User: The target is hydrogen dehydrogenase (NADP(+)) from an Erysipelotrichaceae bacterium.

Target sequence: MRDSDKDYRVVVGMATCGIAAGARPVLNRLVEETSKNNYSCVVTQTGCIGLCVYEPIVEVFDKDGNKATYVHVDPEKAAVILRRHIGNGEIVEEYTIDSMKK

Starting minibinder: HLSPIFEKEVTVSSIDELKELYDESIEEIDDLLGEDFSEYLDLDLEEIFENYSYIEHMVFLNNYAVMVELEKDKKTGTYTMIMEAGSKEYFLQ

Backbone model:
Amino acid sequence: MRDSDKDYRVVVGMATCGIAAGARPVLNRLVEETSKNNYSCVVTQTGCIGLCVYEPIVEVFDKDGNKATYVHVDPEKAAVILRRHIGNGEIVEEYTIDSMKK
Amino acid sequence: HLSPIFEKEVTVSSIDELKELYDESIEEIDDLLGEDFSEYLDLDLEEIFENYSYIEHMVFLNNYAVMVELEKDKKTGTYTMIMEAGSKEYFLQ
């Protein structure tokens, strides 16, 4: 039977500046890794994020509405985010936007 | 060589008409695919058009994906929606 009750929502920004920064390979990796490993998440692309300096951006939302914002993501980091955050429930602090403030 | 399971392109003259068509179309897609895309495609169209005149949004759920393109034409004040649903492979090619 289908399972439509996913634990996480994973959002990649695909605004013009995100596309130029390489967001499409990130999206592709997220979709491929999710399918291969059966991660409990919905992968979404959107043009609404609007933080061009930080592109490619990946946001991960849990069921409680908590959000982690990952920045300068590439396909390798995307796989790590899925494994650690979605697979193990561990935020990848070193990739977060907050880590850029230090 | 792949084709969508659902496709719609419409132009309307009001945001309220766009919201109705958007919601109806997602409901139709959910019925066709046996999925719950409405849970993951809950966009605030008014908020979007406060900040953008064009957006592309896509959701991958299980073996399927839904893509929506929304545009407000500044010259005419009309809204265009393009919506497609199908296998995820159709969208990743």
């Amino acid at each position: 039977m289908r399972d439509s009750d996913k634990d996480y929502r994973v959002v990649v920004g695909m605004a013009t500046c995100g596309i130029a920064a390489g967001a499409r390979p990130v999206l592709n990796r997220l979709v491929e890794e999710t399918s291969k490993n059966n991660y409990s998440c919905v992968v979404t692309q959107t043009g609404c994020i609007g933080l061009c300096v930080y592109e490619p951006i990946v946001e991960v939302f849990d069921k409680d509405g908590n959000k982690a914002t990952y920045v300068h993501v590439d396909p390798e980091k995307a796989a790590v985010i899925l494994r650690r955050h979605i697979g193990n429930g561990e935020i990848v602090e070193e990739y977060t936007i907050d880590s850029m403030k230090k | 060589h792949l084709s969508p399971i659902f496709e719609k392109e419409v132009t309307v003259s009001s945001i309220d008409e766009l919201k109705e068509l958007y919601d109806e179309s997602i409901e139709e897609i959910d019925d066709l695919l046996g999925e719950d895309f409405s849970e993951y495609l809950d966009l605030d169209l008014e908020e979007i058009f406060e900040n953008y005149s064009y957006i592309e949004h896509m959701v991958f759920l299980n073996n399927y994906a839904v893509m929506v393109e929304l545009e407000k034409d500044k010259k005419t004040g009309t809204y265009t929606m393009i919506m497609e649903a199908g296998s995820k492979e159709y969208f990743l090619q």

Model: All structures and binding effects here are computed estimates, which only experiments could confirm.

User: The first trial mutates the binder with p.His57Tyr + p.Leu61Ile + p.Met67Asp + p.Lys88Ala. What happens?

Model: It underperforms in silico against the starting design, which remains the template. Originally, His57 hydrogen-bonds to target Gln45 and Thr46, Leu61 rests against target Lys6, and Lys88 hydrogen-bonds to target Ser35. The variant has no reliably predicted placement, and no single mutation can be blamed.

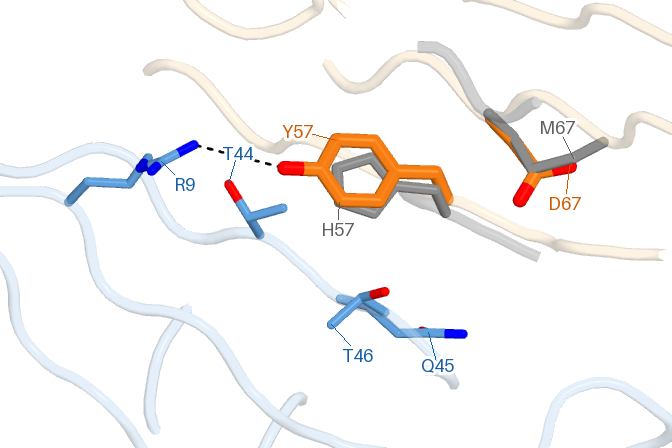
Binder mutations p.His57Tyr + p.Met67Asp with target Arg9, Thr44, Gln45 and Thr46; old side chains are gray, new ones orange and target residues blue. Only one of the repeated predictions is pictured each time, with dashes for its possible hydrogen bonds; the text goes by what most predictions agree on, which may be fewer bonds.

User: What about p.Tyr40Ile?

Model: This underperforms in silico. The binder's loop residue Tyr40 lies against target Arg9 and Val42, whereas with isoleucine the binding mode becomes uncertain. A smaller, branched side chain probably cannot replace the ring's broad face.

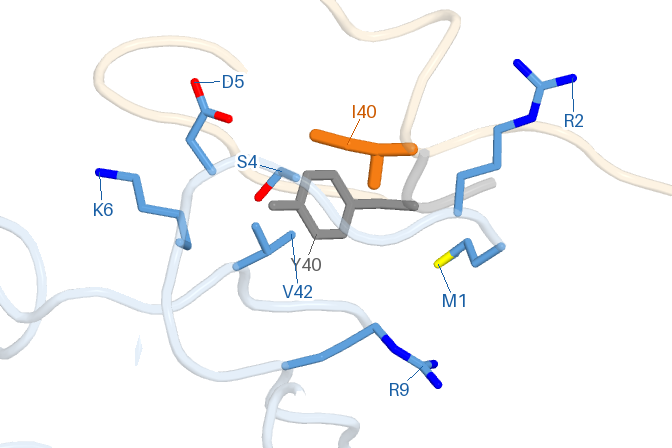
Mutation p.Tyr40Ile with target Lys6, Arg9 and Val42.

User: And p.Glu56Arg?

Model: The variant underperforms in silico. Glu56, on the binder's second strand, only grazes target Gln45, Thr46 and Gly47, so its contacts do not explain why arginine leaves the complex poorly defined.

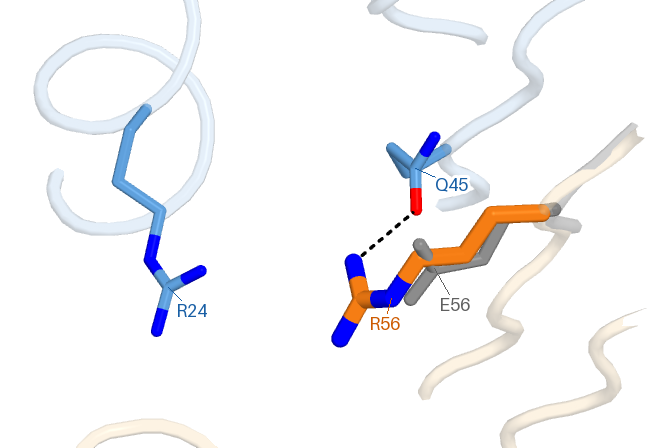
Mutation p.Glu56Arg with target Arg24 and Gln45.

User: How does p.Glu39Arg + p.Tyr40Glu + p.Tyr52Asn + p.Phe60Met fare?

Model: It underperforms in silico, with no dependable docking. Three aromatics go at once: Tyr40, Tyr52 beside target Cys48, and Phe60 against target Leu27, Val31 and Val43. Glu39, whose backbone bonds to target Arg9, also changes. Lost ring packing is a plausible cause, though nothing isolates it.

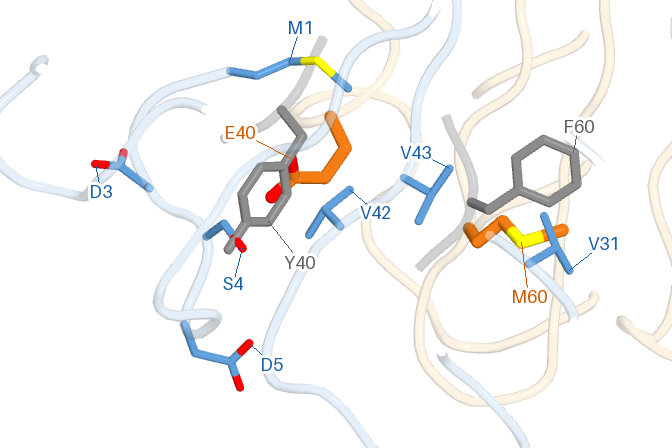
Mutations p.Tyr40Glu + p.Phe60Met with target Val31, Val42 and Val43.

User: What does p.Tyr40Gln do?

Model: Glutamine underperforms in silico, and the model cannot place the binder with confidence. Polar and aliphatic replacements have now both fallen short, suggesting that target Arg9 and Val42 favor a ring.

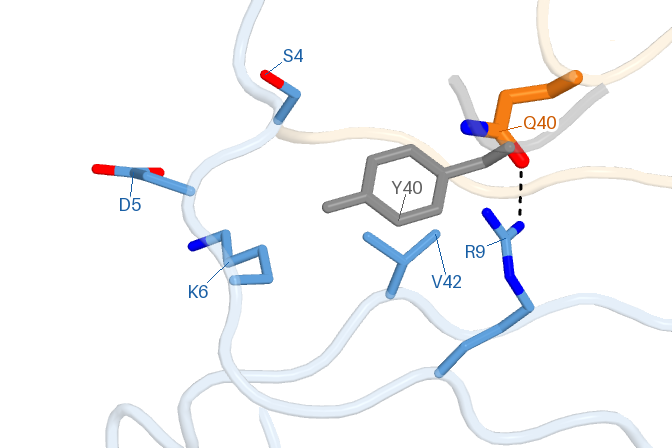
Mutation p.Tyr40Gln with target Lys6, Arg9 and Val42.

User: And p.Tyr40Trp?

Model: Tryptophan outperforms in silico and enters the template. It keeps the contacts with target Arg9 and Val42, reaches target Lys6, and bonds to Arg9 through its backbone. Binder Asp42 also gains a salt bridge to Arg9. The larger ring probably covers more of the aliphatic stems of these basic residues.

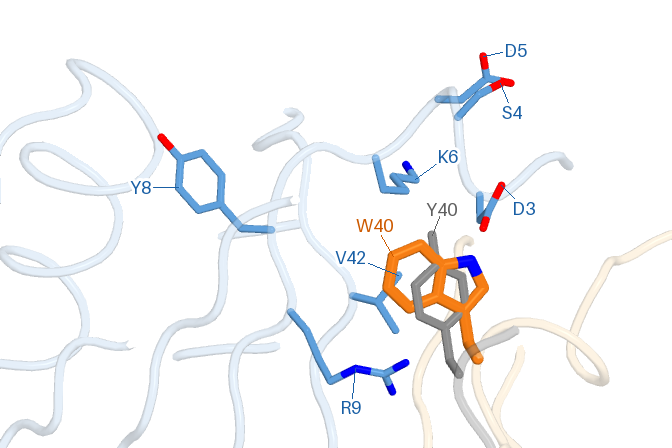
Mutation p.Tyr40Trp with target Lys6, Arg9 and Val42.

User: What comes of p.Glu39Lys + p.His57Tyr?

Model: The pair outperforms in silico, and both are carried forward. Glu39 only brushes target Arg9, while Lys39 forms a salt bridge with target Asp5. Tyr57 keeps histidine's packing against target Thr44 and Thr46 but loses its hydrogen bonds. Binder Trp40 and Leu61 also gain contacts with target Ser4. The new charge pairing may help, but the two mutations are not separated.

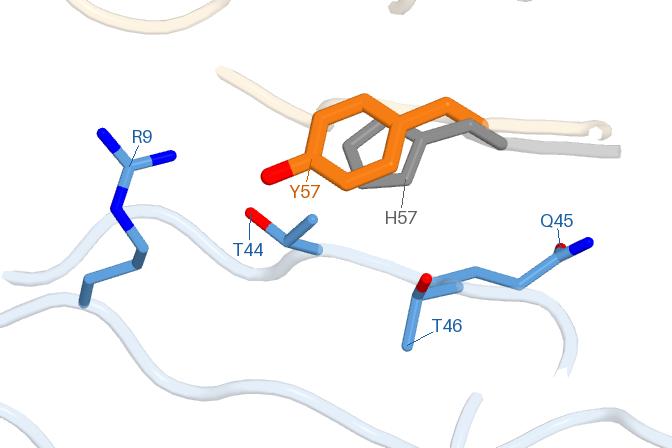
Mutation p.His57Tyr with target Arg9, Thr44, Gln45 and Thr46.

User: Next is p.Tyr52Gln.

Model: It outperforms in silico and becomes the template. Binder Tyr52, in a loop, by now only skims target Cys48, and glutamine makes no lasting target contact. The contacts do not account for the gain.

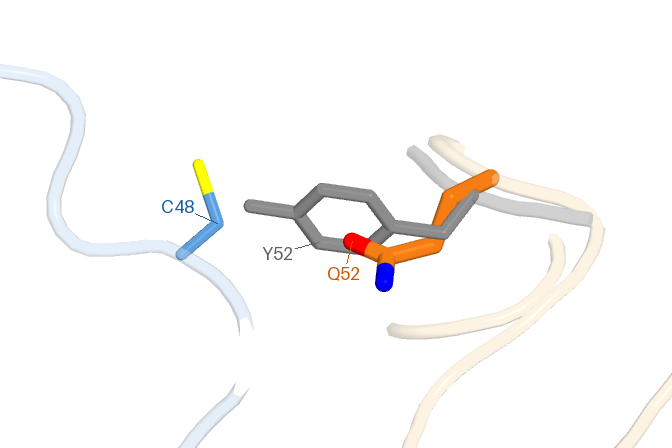
Mutation p.Tyr52Gln with target Cys48.

User: What about p.Ser87Lys?

Model: It performs about level with the template in silico and is not kept. Neither side chain, on the binder's fourth strand, engages the target consistently.

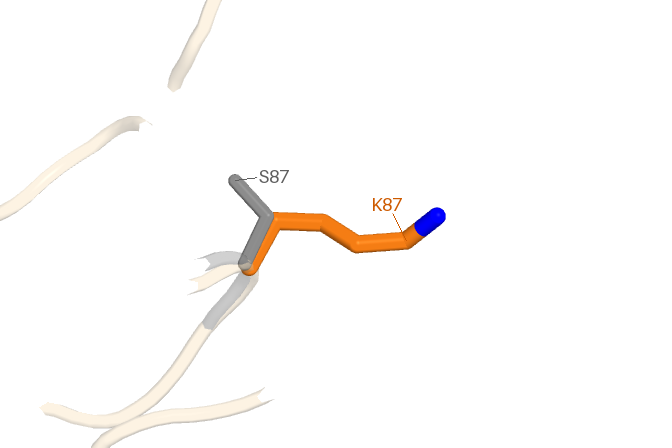
Mutation p.Ser87Lys, with no target residue close enough to draw.

User: And p.Ser13Thr + p.Val59Ala?

Model: Together they underperform in silico. Binder position 13 has no stable target contact either way, and both valine and alanine at 59 lightly touch target Val42, Val43 and Thr44. The contacts offer no explanation, although alanine generally suits a strand less well than valine.

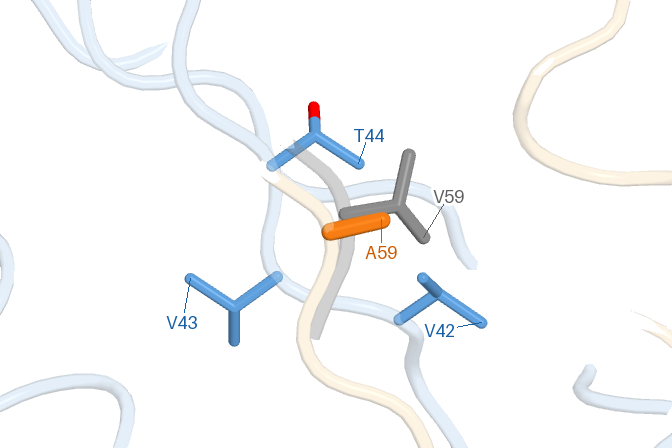
Mutation p.Val59Ala with target Val42, Val43 and Thr44.

User: How about p.Glu56Ile + p.Val59Ile + p.Phe60Leu + p.Leu92Phe?

Model: This set underperforms in silico by a wide margin and yields no trustworthy complex. In the template, Glu56 and Phe60 pair backbone to backbone with target Gly47 and Val43, while Phe60 and Leu92 both contact target Val31. Reshaping this hydrophobic cluster may spoil its fit, but the culprit is unresolved.

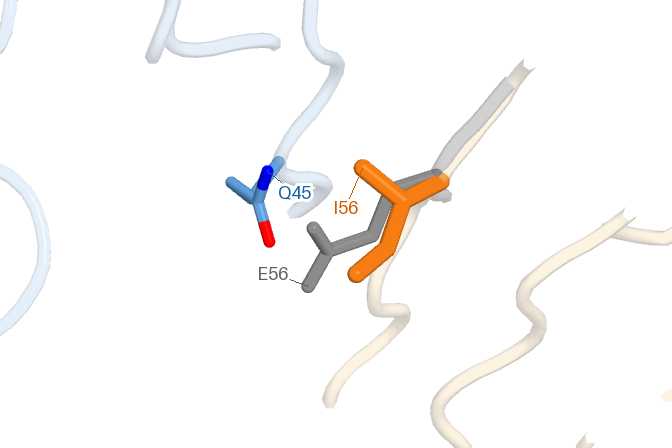
Mutation p.Glu56Ile with target Gln45, the variant overlaid on the earlier design's pose.

User: What happens with p.Glu20Asp + p.Asp36Tyr + p.Trp40Tyr + p.Leu61Ser?

Model: It underperforms heavily in silico, with its position on the target left uncertain. Binder Glu20 and Asp36 make little or no contact, but Trp40 and Leu61 both engage target Ser4 and Lys6. Shrinking both probably loosens the predicted grip on the target's N-terminal loop.

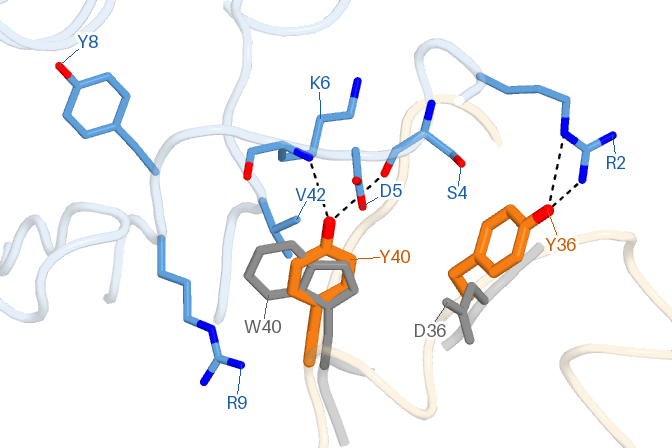
Mutations p.Trp40Tyr + p.Asp36Tyr with target Arg2, Ser4, Lys6 and Arg9.

User: And p.Asp36Tyr + p.Leu92Trp?

Model: The combination underperforms in silico. Tyr36 settles against target Arg2 and Ser4, which aspartate only grazes. Trp92, on the binder's last helix, adds target Leu27 to leucine's contacts with Asn28 and Val31. Extra contact thus does not guarantee improvement, and the cause of the decline is unclear.

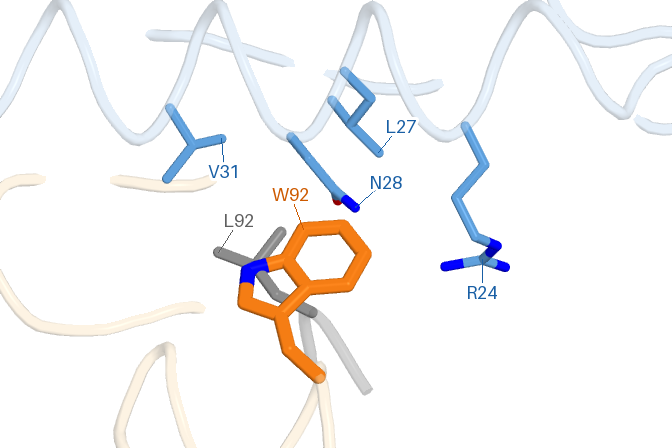
Mutation p.Leu92Trp with target Leu27, Asn28 and Val31.

User: What about p.Val59Ala + p.Phe60Tyr?

Model: In silico, it underperforms severely, and no convincing arrangement emerges. The earlier variant with Ala59 still docks, which casts suspicion on Tyr60. Its hydroxyl may be unwelcome among target Leu27, Val31 and Val43, where phenylalanine sits.

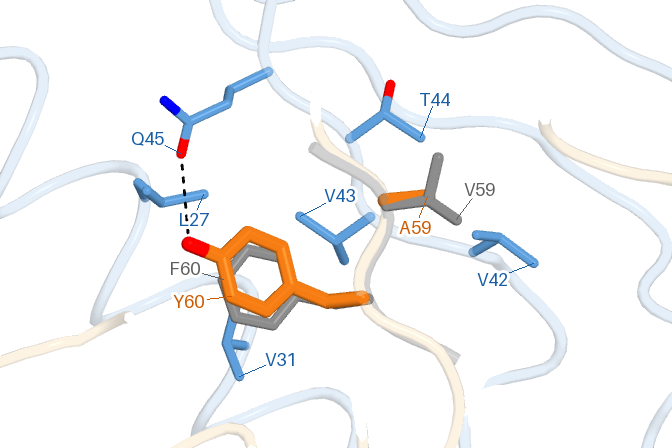
Mutations p.Phe60Tyr + p.Val59Ala with target Leu27, Val31, Val43 and Thr44.

User: How does p.Glu56Lys do?

Model: It roughly matches the template in silico and is not adopted. Glutamate's backbone hydrogen bond to target Gly47 gives way to glancing contact with Gln45, Thr46 and Gly47. Positive charge alone therefore seems unlikely to explain the arginine result, although that used an earlier template.

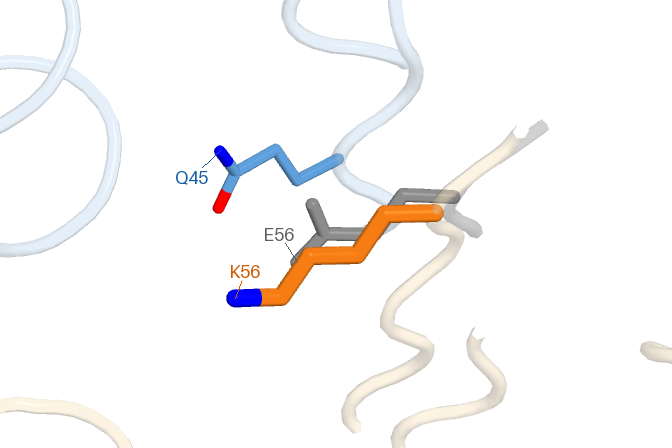
Mutation p.Glu56Lys with target Gln45.

User: And p.Glu35Asp + p.Asp36Asn + p.Asp42Glu + p.Met58Ser?

Model: These underperform in silico. Ser58 keeps methionine's backbone pairing with target Gln45 and adds a hydrogen bond, while Asn36 bonds to the backbone of target Asp3. However, binder positions 35 and 42 lose faint contacts with target Ser4 and Arg9, and Leu61 leaves Ser4. The new polar bonds may not offset the losses.

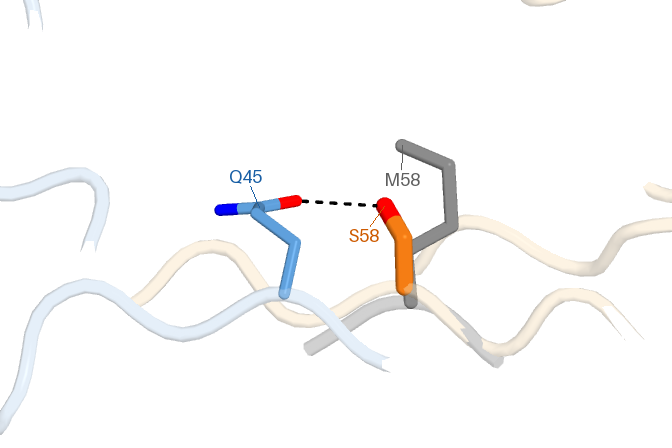
Mutation p.Met58Ser with target Gln45.

User: What does p.Phe6Trp + p.Phe49Leu + p.Ile55Tyr + p.Glu84Lys give?

Model: It outperforms in silico, and all four join the template. Tyr55 hydrogen-bonds to target Thr46, where Ile55 has no persistent contact; the other three stay off the interface. Binder Val59 now nestles against target Thr44, while Trp40 loses its backbone bond to target Arg9. Tyr55 is a plausible contributor, but its effect is not isolated.

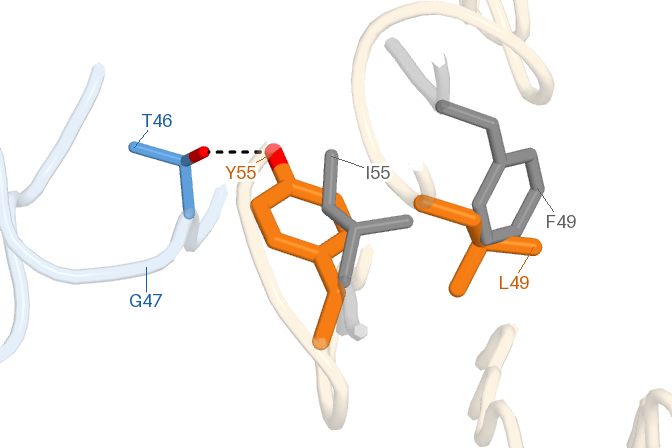
Mutations p.Ile55Tyr + p.Phe49Leu with target Thr46 and Gly47.

User: Which design is best overall?

Model: That last template, which far outperforms the start in silico and has a confidently predicted interface.

Final sequence: HLSPIWEKEVTVSSIDELKELYDESIEEIDDLLGEDFSKWLDLDLEEILENQSYYEYMVFLNNYAVMVELEKDKKTGTYTMIMKAGSKEYFLQ

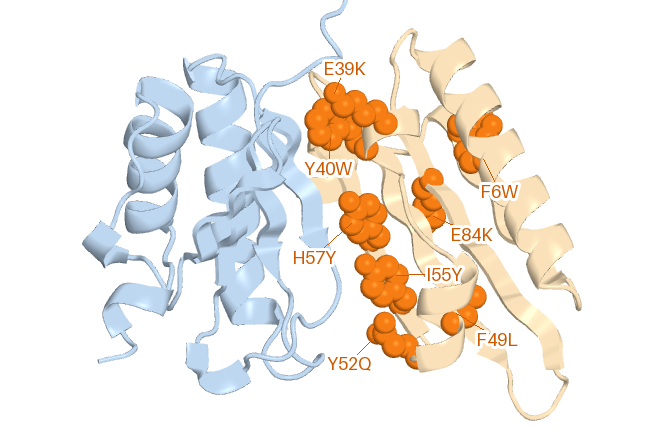
The final complex, with the target pale blue, the binder pale orange and side chains that differ from the start as orange spheres.

User: What does this target want from a binder?

Model: The predictions favor a binder strand that pairs with the target's, with Met58 opposite target Gln45 and Phe60 opposite target Val43. Phe60 and Leu92 supply nonpolar side chains for the patch around target Val31. Along that binder strand, Tyr55, Tyr57 and Val59 meet target Thr44 to Thr46.

They also favor a large aromatic at binder position 40, with tryptophan the best tried, against target Lys6, Arg9 and Val42. Around it, binder Lys39 and Asp42 complement the charges of target Asp5 and Arg9, and Leu61 contacts target Ser4 and Lys6.

The predictions argue against isoleucine or glutamine at binder position 40 and arginine at 56. More tentatively, since these changes come only in combinations, they discourage replacing Phe60, shrinking Val59 or Leu61, and enlarging Leu92.